The target is the ribosomal processing cysteine protease Prp from Treponema: MLLEVGDRGQFLSAVASGHAARGTRGGDVVCAAVSVLLRTAVLGLERLGPQIEAADRGFLSFRVGGCPDSALALLCFTAEFLERGLRTLMQEYPSSVHLCVRRGVVCA

The starting binder is a nanobody, numbered sequentially along its chain: QVQLVESGGGLVQSGDSLRLSCTASGRIGSHYLVGWYRQAPGKRRELVADILNNRPRNYADSVKGRFTISRDNTKDTVYLQMNSLKPEDTAVYYCNAIDIEYATEYWGKGTQVTVSS

Here is the predicted structure of the unmutated complex.
């Protein structure tokens, strides 16, 4: 799982794949938990028009194109909320959840 | 472990083209996010373009329409075609790969691109 965060702590993107959880103890529970976290984040950000790439094989990618000043607090909360939720799952299922957080991503 | 090796950099004139190659020492599957980053002296490293699941995902605004990222899975190689090069494109270009499933990140050592006016 990759989480990309901007210089101000704002959510930029998330990319998840369920292949690492397949065949592990509790893997079905982990896949469901990650799916709910990410889909809820997409719903919470829908007014920002997130770009979503969903694949049929347990693959989800979504990103936001911009961060207007009025959305900064929402995007910072989203980033922190997702990271906390995913790290909680990592503590419970360390073989099934792997997280990379990339901070300070600059795109042109 | 995966090692990334960049090639194709050099000194060129404004308006020229170059093609960078990033070759992995191990197999890189479709769940790898592979990208090109660049860093000019005194500046932060910035994303130029990336590719996931054989589909380009991002391009920096400054390179849209000029640069094209692509992948040849048979050779475990990702390319950056750089057309209409400008002096502002002068930087060290780095290949990056992230295994999305296991959250492991790899960087190449970089290749210098210099564009003279």
């Amino acid at each position: 799982m990759l989480l990309e965060v901007g210089d101000r702590g704002q959510f930029l993107s998330a990319v998840a794949s369920g292949h690492a959880a397949r065949g592990t103890r509790g893997g079905d529970v982990v896949c469901a938990a990650v799916s709910v976290l990410l889909r809820t984040a997409v719903l919470g950000l829908e007014r920002l028009g997130p770009q979503i790439e969903a694949a049929d094989r347990g693959f989800l990618s979504f990103r936001v194109g911009g961060c207007p000043d009025s959305a900064l607090a929402l995007l910072c909360f989203t980033a922190e909320f997702l990271e906390r939720g995913l790290r909680t799952l990592m503590q419970e299922y360390p073989s099934s959840v792997h997280l990379c957080v990339r901070r300070g991503v600059v795109c042109a | 472990q995966v090692q990334l090796v960049e090639s194709g950099g050099g000194l060129v004139q404004s308006g020229d083209s170059l093609r960078l190659s990033c070759t992995a020492s191990g197999r890189i599957g479709s769940h790898y996010l592979v990208g090109w980053y660049r860093q000019a002296p005194g500046k932060r490293r910035e994303l130029v373009a990336d590719i996931l699941n054989n589909r380009p995902r991002n391009y920096a605004d400054s390179v849209k329409g000029r640069f094209t990222i692509s992948r040849d899975n048979t050779k475990d190689t990702v390319y950056l075609q750089m057309n209409s090069l400008k002096p502002e494109d002068t930087a060290v270009y780095y290949c990056n790969a992230i295994d999305i499933e296991y959250a492991t990140e790899y960087w190449g050592k970089g290749t210098q691109v210099t564009v003279s006016s």

All structures and binding changes here come from computer prediction, not measurement.

## Candidate 1

Q: The binder's Arg55 (CDR2) forms a salt bridge with target Glu53. In CDR3, Glu101 contacts target His19 and Ala20, and Tyr102 rests on target Ala20 and His98. Are p.Arg55Lys, p.Glu101Asp and p.Tyr102Phe together harmful or helpful?

A: Neither, the prediction suggests, so the starting design stays. Lys55 only grazes target Glu53, Asp101 hydrogen-bonds to target Ser17 and His19, and Phe102 keeps the tyrosine's contacts. Gains and losses may cancel.

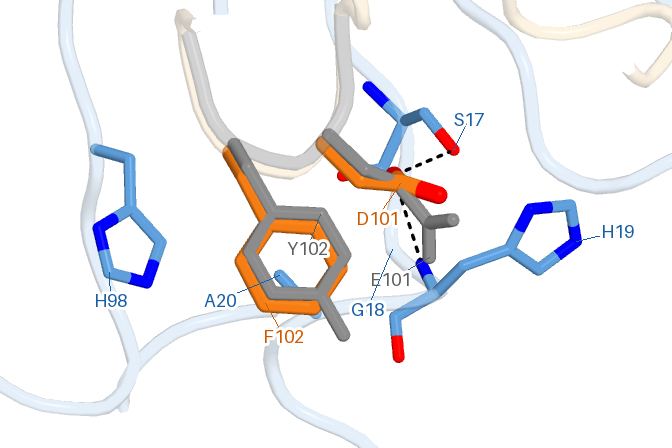
p.Glu101Asp and p.Tyr102Phe near target Ser17, His19, Ala20 and His98, with old side chains gray, new ones orange and target residues blue. Here and below, any dashes link polar atoms that lie close in one sampled model; only those that persist from model to model count as bonds in the text.

## Candidate 2

Q: The binder's Ile98 (CDR3) lies against target Leu2 and Arg102. Does a variant combining p.Ile98Leu with p.Arg55Lys and p.Glu101Gln lose affinity?

A: No, it gains predicted affinity and becomes the running best. Lys55 holds the salt bridge, Leu98 meets target Leu2 and Cys100, and Gln101 makes only faint contacts. Framework contacts with the target's C-terminal tail disappear. Leucine may fit the target's strands better, but no mutation is isolated.

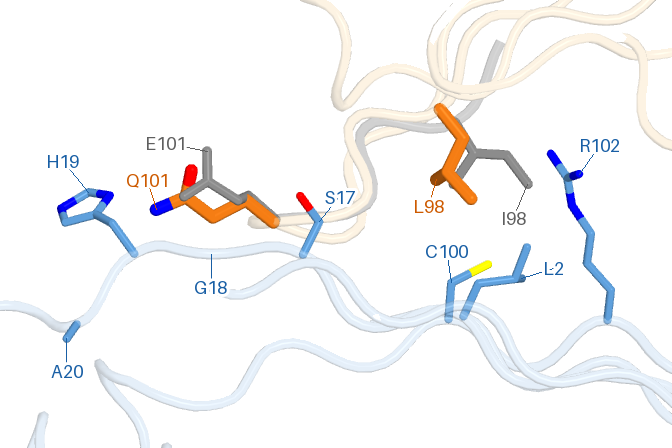
p.Glu101Gln and p.Ile98Leu near target Leu2, Ser17, His19, Cys100 and Arg102.

## Candidate 3

Q: The binder's Leu33 (CDR1) brushes target Leu2 and Arg102, and Arg57 (CDR2) pairs with target Glu4. Ile100 (CDR3) bonds backbone to backbone with target Met1 and lies on target Leu2, Val15, Ala16 and Ser17. Is binding impaired by p.Leu33Glu, p.Arg57Trp and p.Ile100Asn?

A: Yes, predicted binding is severely impaired, and no reliable complex emerges. Polar side chains at 33 and 100 may suit their largely nonpolar neighbours poorly.

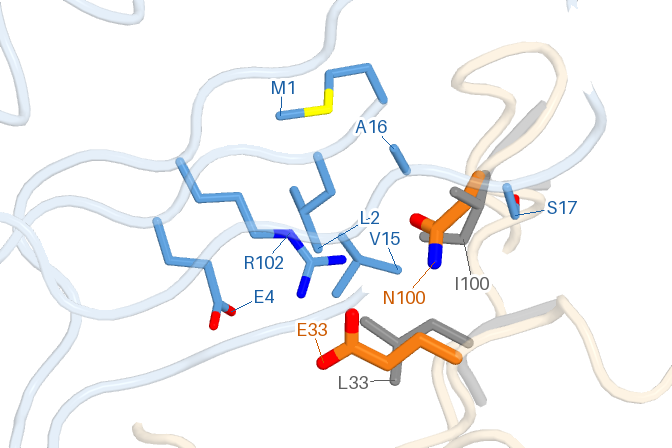
p.Ile100Asn and p.Leu33Glu near target Met1, Leu2, Val15 and Arg102.

## Candidate 4

Q: The binder's Gln101 lightly touches target Met1, Ser17, His19 and His98. Is the p.Gln101Leu variant an improvement over the running best?

A: No, it is a predicted step backward, although Leu101 settles against target Ser17, His19 and Ala20. This fairly polar edge may prefer a side chain that can hydrogen-bond.

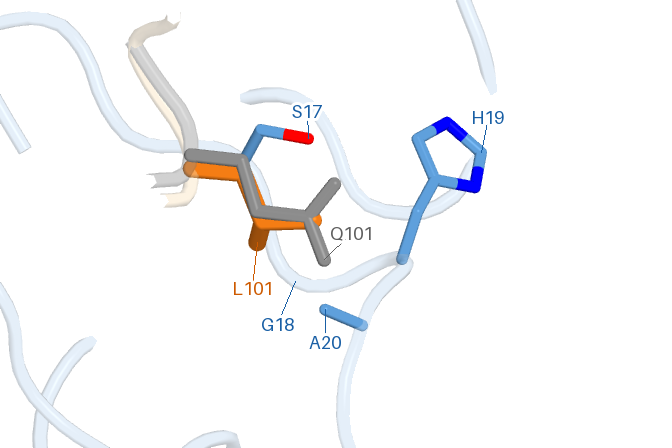
p.Gln101Leu beside target Ser17, Gly18, His19 and Ala20.

## Candidate 5

Q: Besides pairing with target Glu4, the binder's Arg57 sits near the like charge of target Arg63. Leu98 touches target Leu2 and Cys100. Are p.Arg57Trp, p.Leu98Phe and p.Gln101Asp harmful or helpful?

A: Neither, by prediction, and they are not kept. Trp57 hydrogen-bonds to target Glu4 and covers target Val15 and Arg63. Phe98 keeps the leucine's partners, and Asp101 bonds to target Ser17 and His19. The binder's Ala103 loses target Cys100, perhaps offsetting these gains.

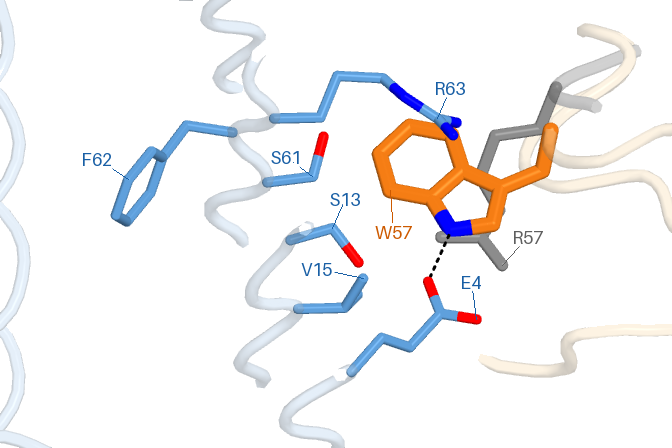
p.Arg57Trp among target Glu4, Val15, Ser61 and Arg63.

## Candidate 6

Q: The binder's Leu52 (CDR2) nestles against target Val15 and Phe59. Does the p.Leu52Glu variant lose affinity?

A: Yes, predicted affinity is lost. Glu52 still meets target Phe59 but leaves target Val15, and its charge near target Glu53 is probably repulsive.

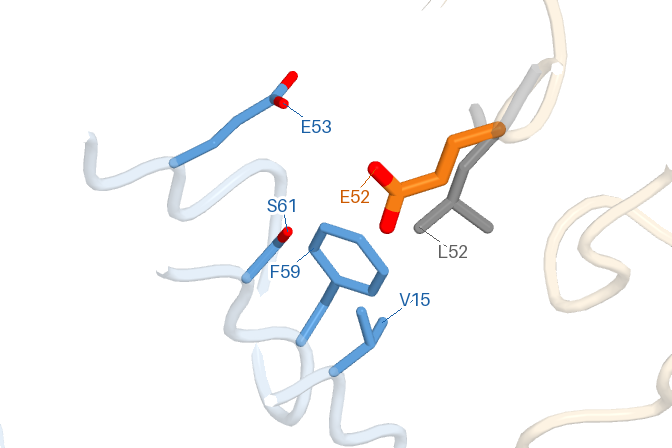
p.Leu52Glu near target Val15, Glu53 and Phe59.

## Candidate 7

Q: Is binding impaired by p.Leu52Tyr, which puts a ring in place of that same leucine?

A: Yes, it is impaired in the model. Tyr52 also keeps target Phe59 and loses target Val15, suggesting that leucine's shape matters for reaching both.

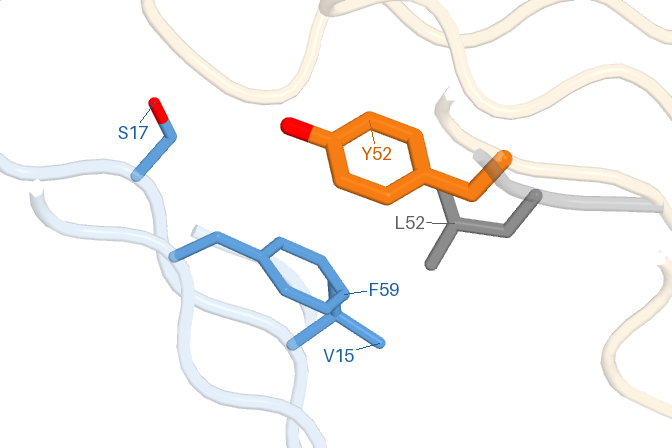
p.Leu52Tyr near target Val15, Ser17 and Phe59.

## Candidate 8

Q: The binder's Arg57 pairs with target Glu4, Ile100 covers the patch around target Leu2 and Val15, and Gln101 skims its edge. Do p.Arg57Lys, p.Ile100Trp and p.Gln101Asn improve on the running best?

A: No, they are a large predicted step backward, with no trustworthy docking. Tryptophan may be too bulky at 100, though the other mutations could contribute.

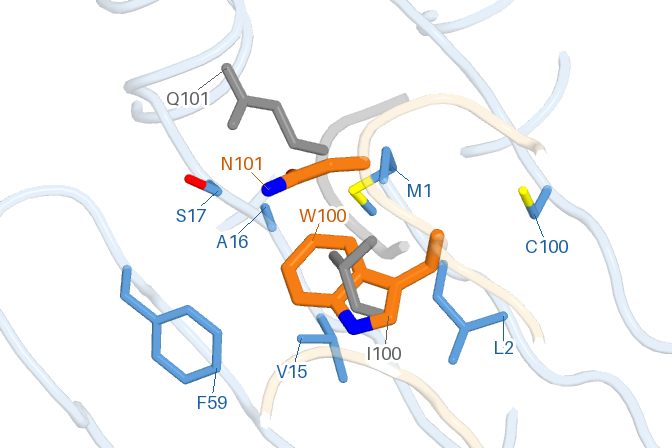
p.Ile100Trp and p.Gln101Asn near target Met1, Leu2, Val15 and Ser17.

## Candidate 9

Q: The binder's Tyr59 (CDR2) has no lasting contact with the target. Is p.Tyr59Ile harmful or helpful?

A: Neither, according to the model, so tyrosine stays. Ile59 makes no lasting contact either, which probably explains the indifference.

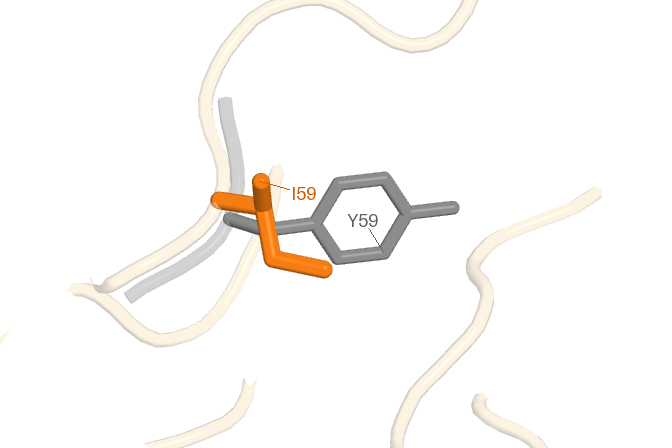
p.Tyr59Ile, with no target residue close enough to draw.

## Candidate 10

Q: The binder's Ile100 offers its backbone to target Met1 and its side chain to target Leu2, Val15, Ala16 and Ser17. Does the p.Ile100Gly variant lose affinity?

A: Yes, predicted affinity falls sharply. The backbone bond survives, but the side-chain packing is gone. That packing appears essential, and glycine may also loosen the loop.

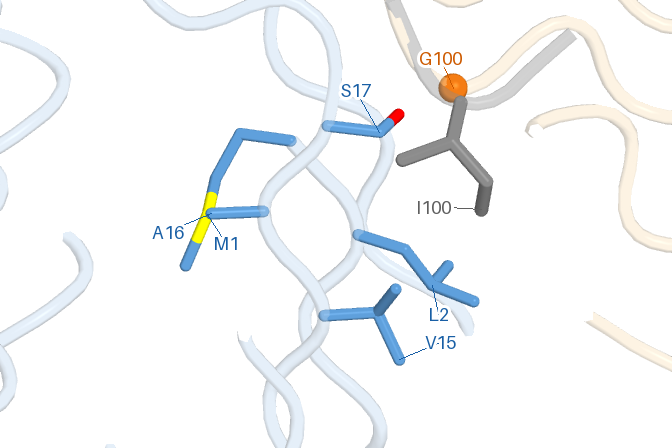
p.Ile100Gly beside target Met1, Leu2, Val15, Ala16 and Ser17.

## Candidate 11

Q: The binder's Leu33 grazes target Leu2 and Arg102, Leu52 spans target Val15 and Phe59, and Glu105 (CDR3) forms a salt bridge with target Arg102. Is binding impaired by p.Leu33Val, p.Leu52Pro and p.Glu105Tyr?

A: Yes, badly, in a prediction that finds no dependable binding position. Proline could distort CDR2, and tyrosine cannot replace the charge pair; either might be responsible.

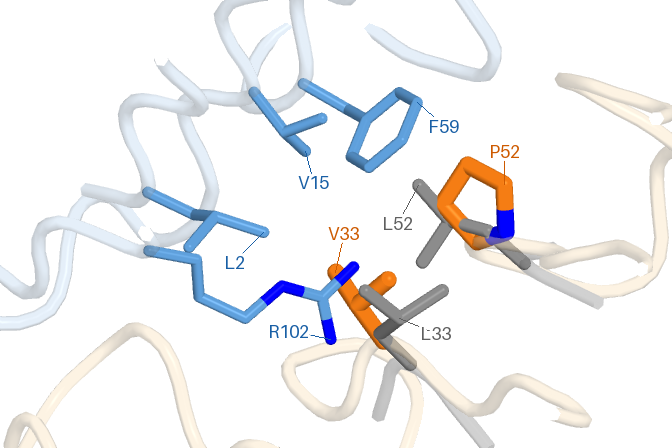
p.Leu52Pro and p.Leu33Val near target Leu2, Val15, Phe59 and Arg102.

## Candidate 12

Q: The binder's Arg57 lies between target Glu4 and Arg63, Ile100 sits on the target's Leu2 and Val15 patch, and Tyr102 touches target His98. Do p.Arg57Trp, p.Ile100Val and p.Tyr102Arg improve on the running best?

A: Yes, this is a predicted improvement, and all three carry forward. Trp57 hydrogen-bonds to target Glu4 and lies across target Val15, Ser61 and Arg63. Val100 keeps the backbone bond and contacts target Met1, Leu2 and Val15, while the binder's Arg102 scarcely reaches target His98. Replacing repulsion with packing at 57 may help, but Trp57 also appeared in candidates 3 and 5 without a gain, so the credit belongs to the combination.

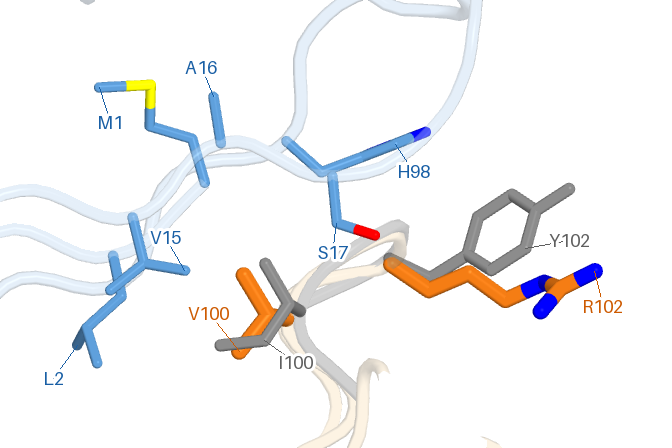
p.Ile100Val and p.Tyr102Arg near target Met1, Leu2, Val15 and His98.

## Candidate 13

Q: The binder's Asn58 (CDR2) hydrogen-bonds to target Glu4 and Arg63, and Leu98 contacts target Leu2, Cys100 and Arg102. Its own Arg102 skims target His98. Are p.Asn58His, p.Leu98Phe and p.Arg102Val harmful or helpful?

A: Harmful, the model indicates. Phe98 keeps the same partners and Val102 makes little contact. His58 loses the asparagine's hydrogen bonds, and the binder's Asn96 lets go of target Arg102. These polar losses are a plausible cause.

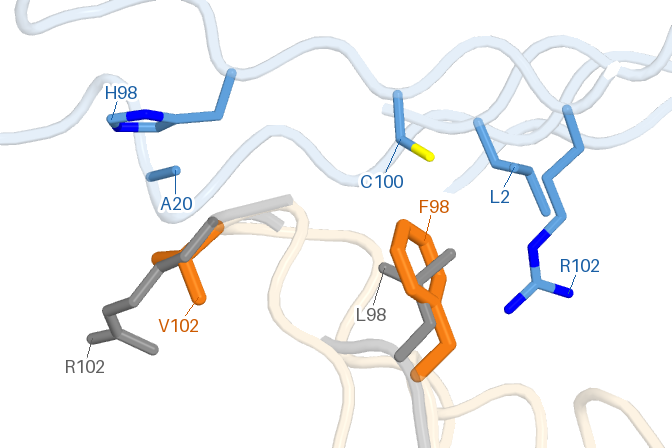
p.Leu98Phe and p.Arg102Val near target Leu2, His98, Cys100 and Arg102.

## Candidate 14

Q: In the binder's CDR3, Asn96 hydrogen-bonds to target Arg102, Val100 sits on target Met1, Leu2 and Val15, and Arg102 brushes target His98. Does a variant with p.Asn96Ala, p.Val100Tyr and p.Arg102Ile lose affinity?

A: Yes, much predicted affinity is lost. Ala96 loses its bond, though target Arg102 finds other partners. Tyr100 and Ile102 retain the old contacts, but the binder's Leu98 slips off target Leu2. The bulky tyrosine may be displacing the loop.

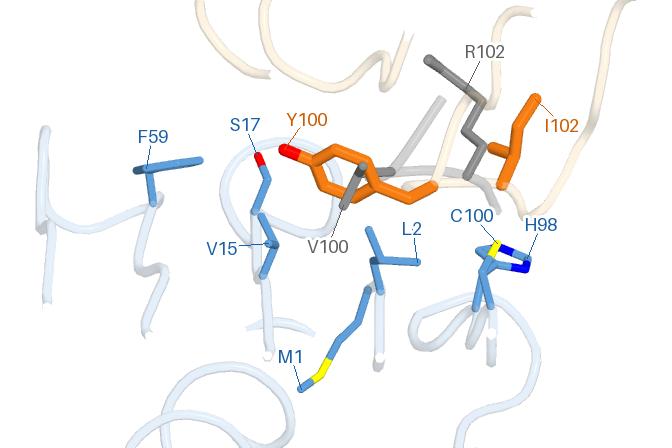
p.Val100Tyr and p.Arg102Ile near target Met1, Leu2, Val15 and His98.

## Candidate 15

Q: The binder's Asn53 (CDR2) hydrogen-bonds to target Glu53 and touches target Phe59. Tyr59 has no firm contact, and Val100 rests on target Met1, Leu2 and Val15. Is binding impaired by p.Asn53Gln, p.Tyr59Phe and p.Val100Leu?

A: Yes, modelled binding is impaired. Gln53 loses the hydrogen bond, Phe59 just brushes the target's tail, and Leu100 trades packing on target Met1 for target Phe59. The longer side chains at 53 and 100 may fit less well.

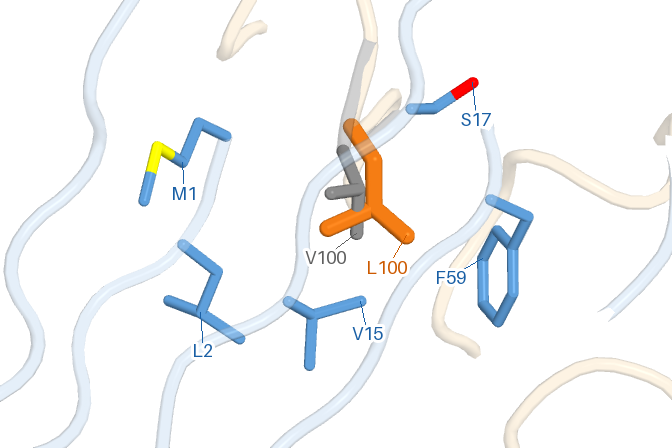
p.Val100Leu among target Met1, Leu2, Val15 and Phe59.

## Candidate 16

Q: The binder's Leu33 skims target Leu2 and Arg102, Leu52 spans target Val15 and Phe59, and Ala103 (CDR3) lies against target His98, Leu99 and Cys100. Do p.Leu33Tyr, p.Leu52Ser and p.Ala103Phe improve on the running best?

A: No, the prediction is far worse and yields no credible complex. Serine probably gives up the leucine's packing, and phenylalanine may not fit where alanine does.

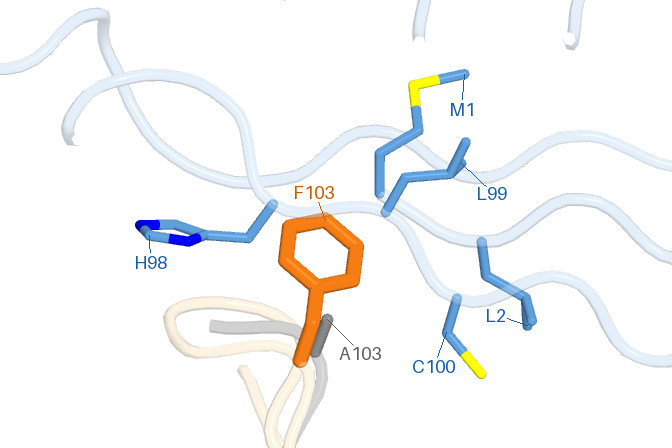
p.Ala103Phe, laid onto the earlier design's pose, near target His98, Leu99 and Cys100.

## Candidate 17

Q: The binder's Tyr32 (CDR1) makes no stable target contact. Is p.Tyr32Trp harmful or helpful?

A: Helpful, by prediction, and it is kept. Trp32 has no stable contact either, but the neighbouring His31 now meets target Phe59. The effect may be indirect, through the shape of CDR1.

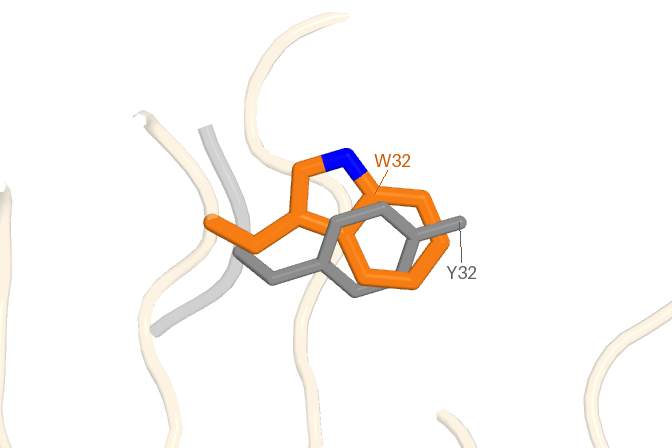
p.Tyr32Trp, with no target residue close enough to draw.

## The overall best

Candidate 17 is the best design, with a confidently modelled interface and far better predicted binding than the start. It carries p.Tyr32Trp, p.Arg55Lys, p.Arg57Trp, p.Ile98Leu, p.Ile100Val, p.Glu101Gln and p.Tyr102Arg.

Its sequence is: QVQLVESGGGLVQSGDSLRLSCTASGRIGSHWLVGWYRQAPGKRRELVADILNNKPWNYADSVKGRFTISRDNTKDTVYLQMNSLKPEDTAVYYCNALDVQRATEYWGKGTQVTVSS

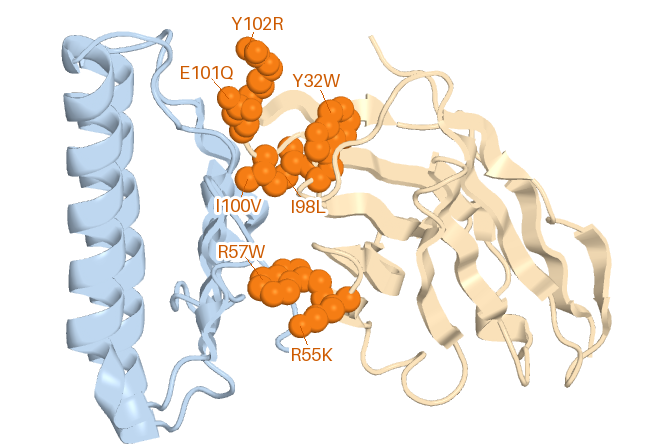
The final complex, with the target pale blue, the binder pale orange and side chains that differ from the start as orange spheres.

## What this target wants

The predictions favor compact nonpolar side chains on the target's exposed strands. Binder position 100 suits valine or isoleucine, with its backbone bonded to target Met1 and its side chain on target Val15. Leu52 spans target Val15 and Phe59, Leu98 covers target Leu2 and Cys100, and the small Ala103 lies against target residues 98 to 100.

Around these, the favored design answers the target's charges. The binder's Asn53 and Lys55 meet target Glu53, Trp57 and Asn58 meet target Glu4 and Arg63, and Asn96 and Glu105 meet target Arg102. A polar residue is preferred at binder position 101, and tryptophan at 32 helps without steady contact of its own.

Single mutations argue against glycine at binder position 100, glutamate or tyrosine at 52, and leucine at 101. Aromatic rings or asparagine at 100, and a ring at 103, also look unfavorable, though they were tried only alongside other mutations.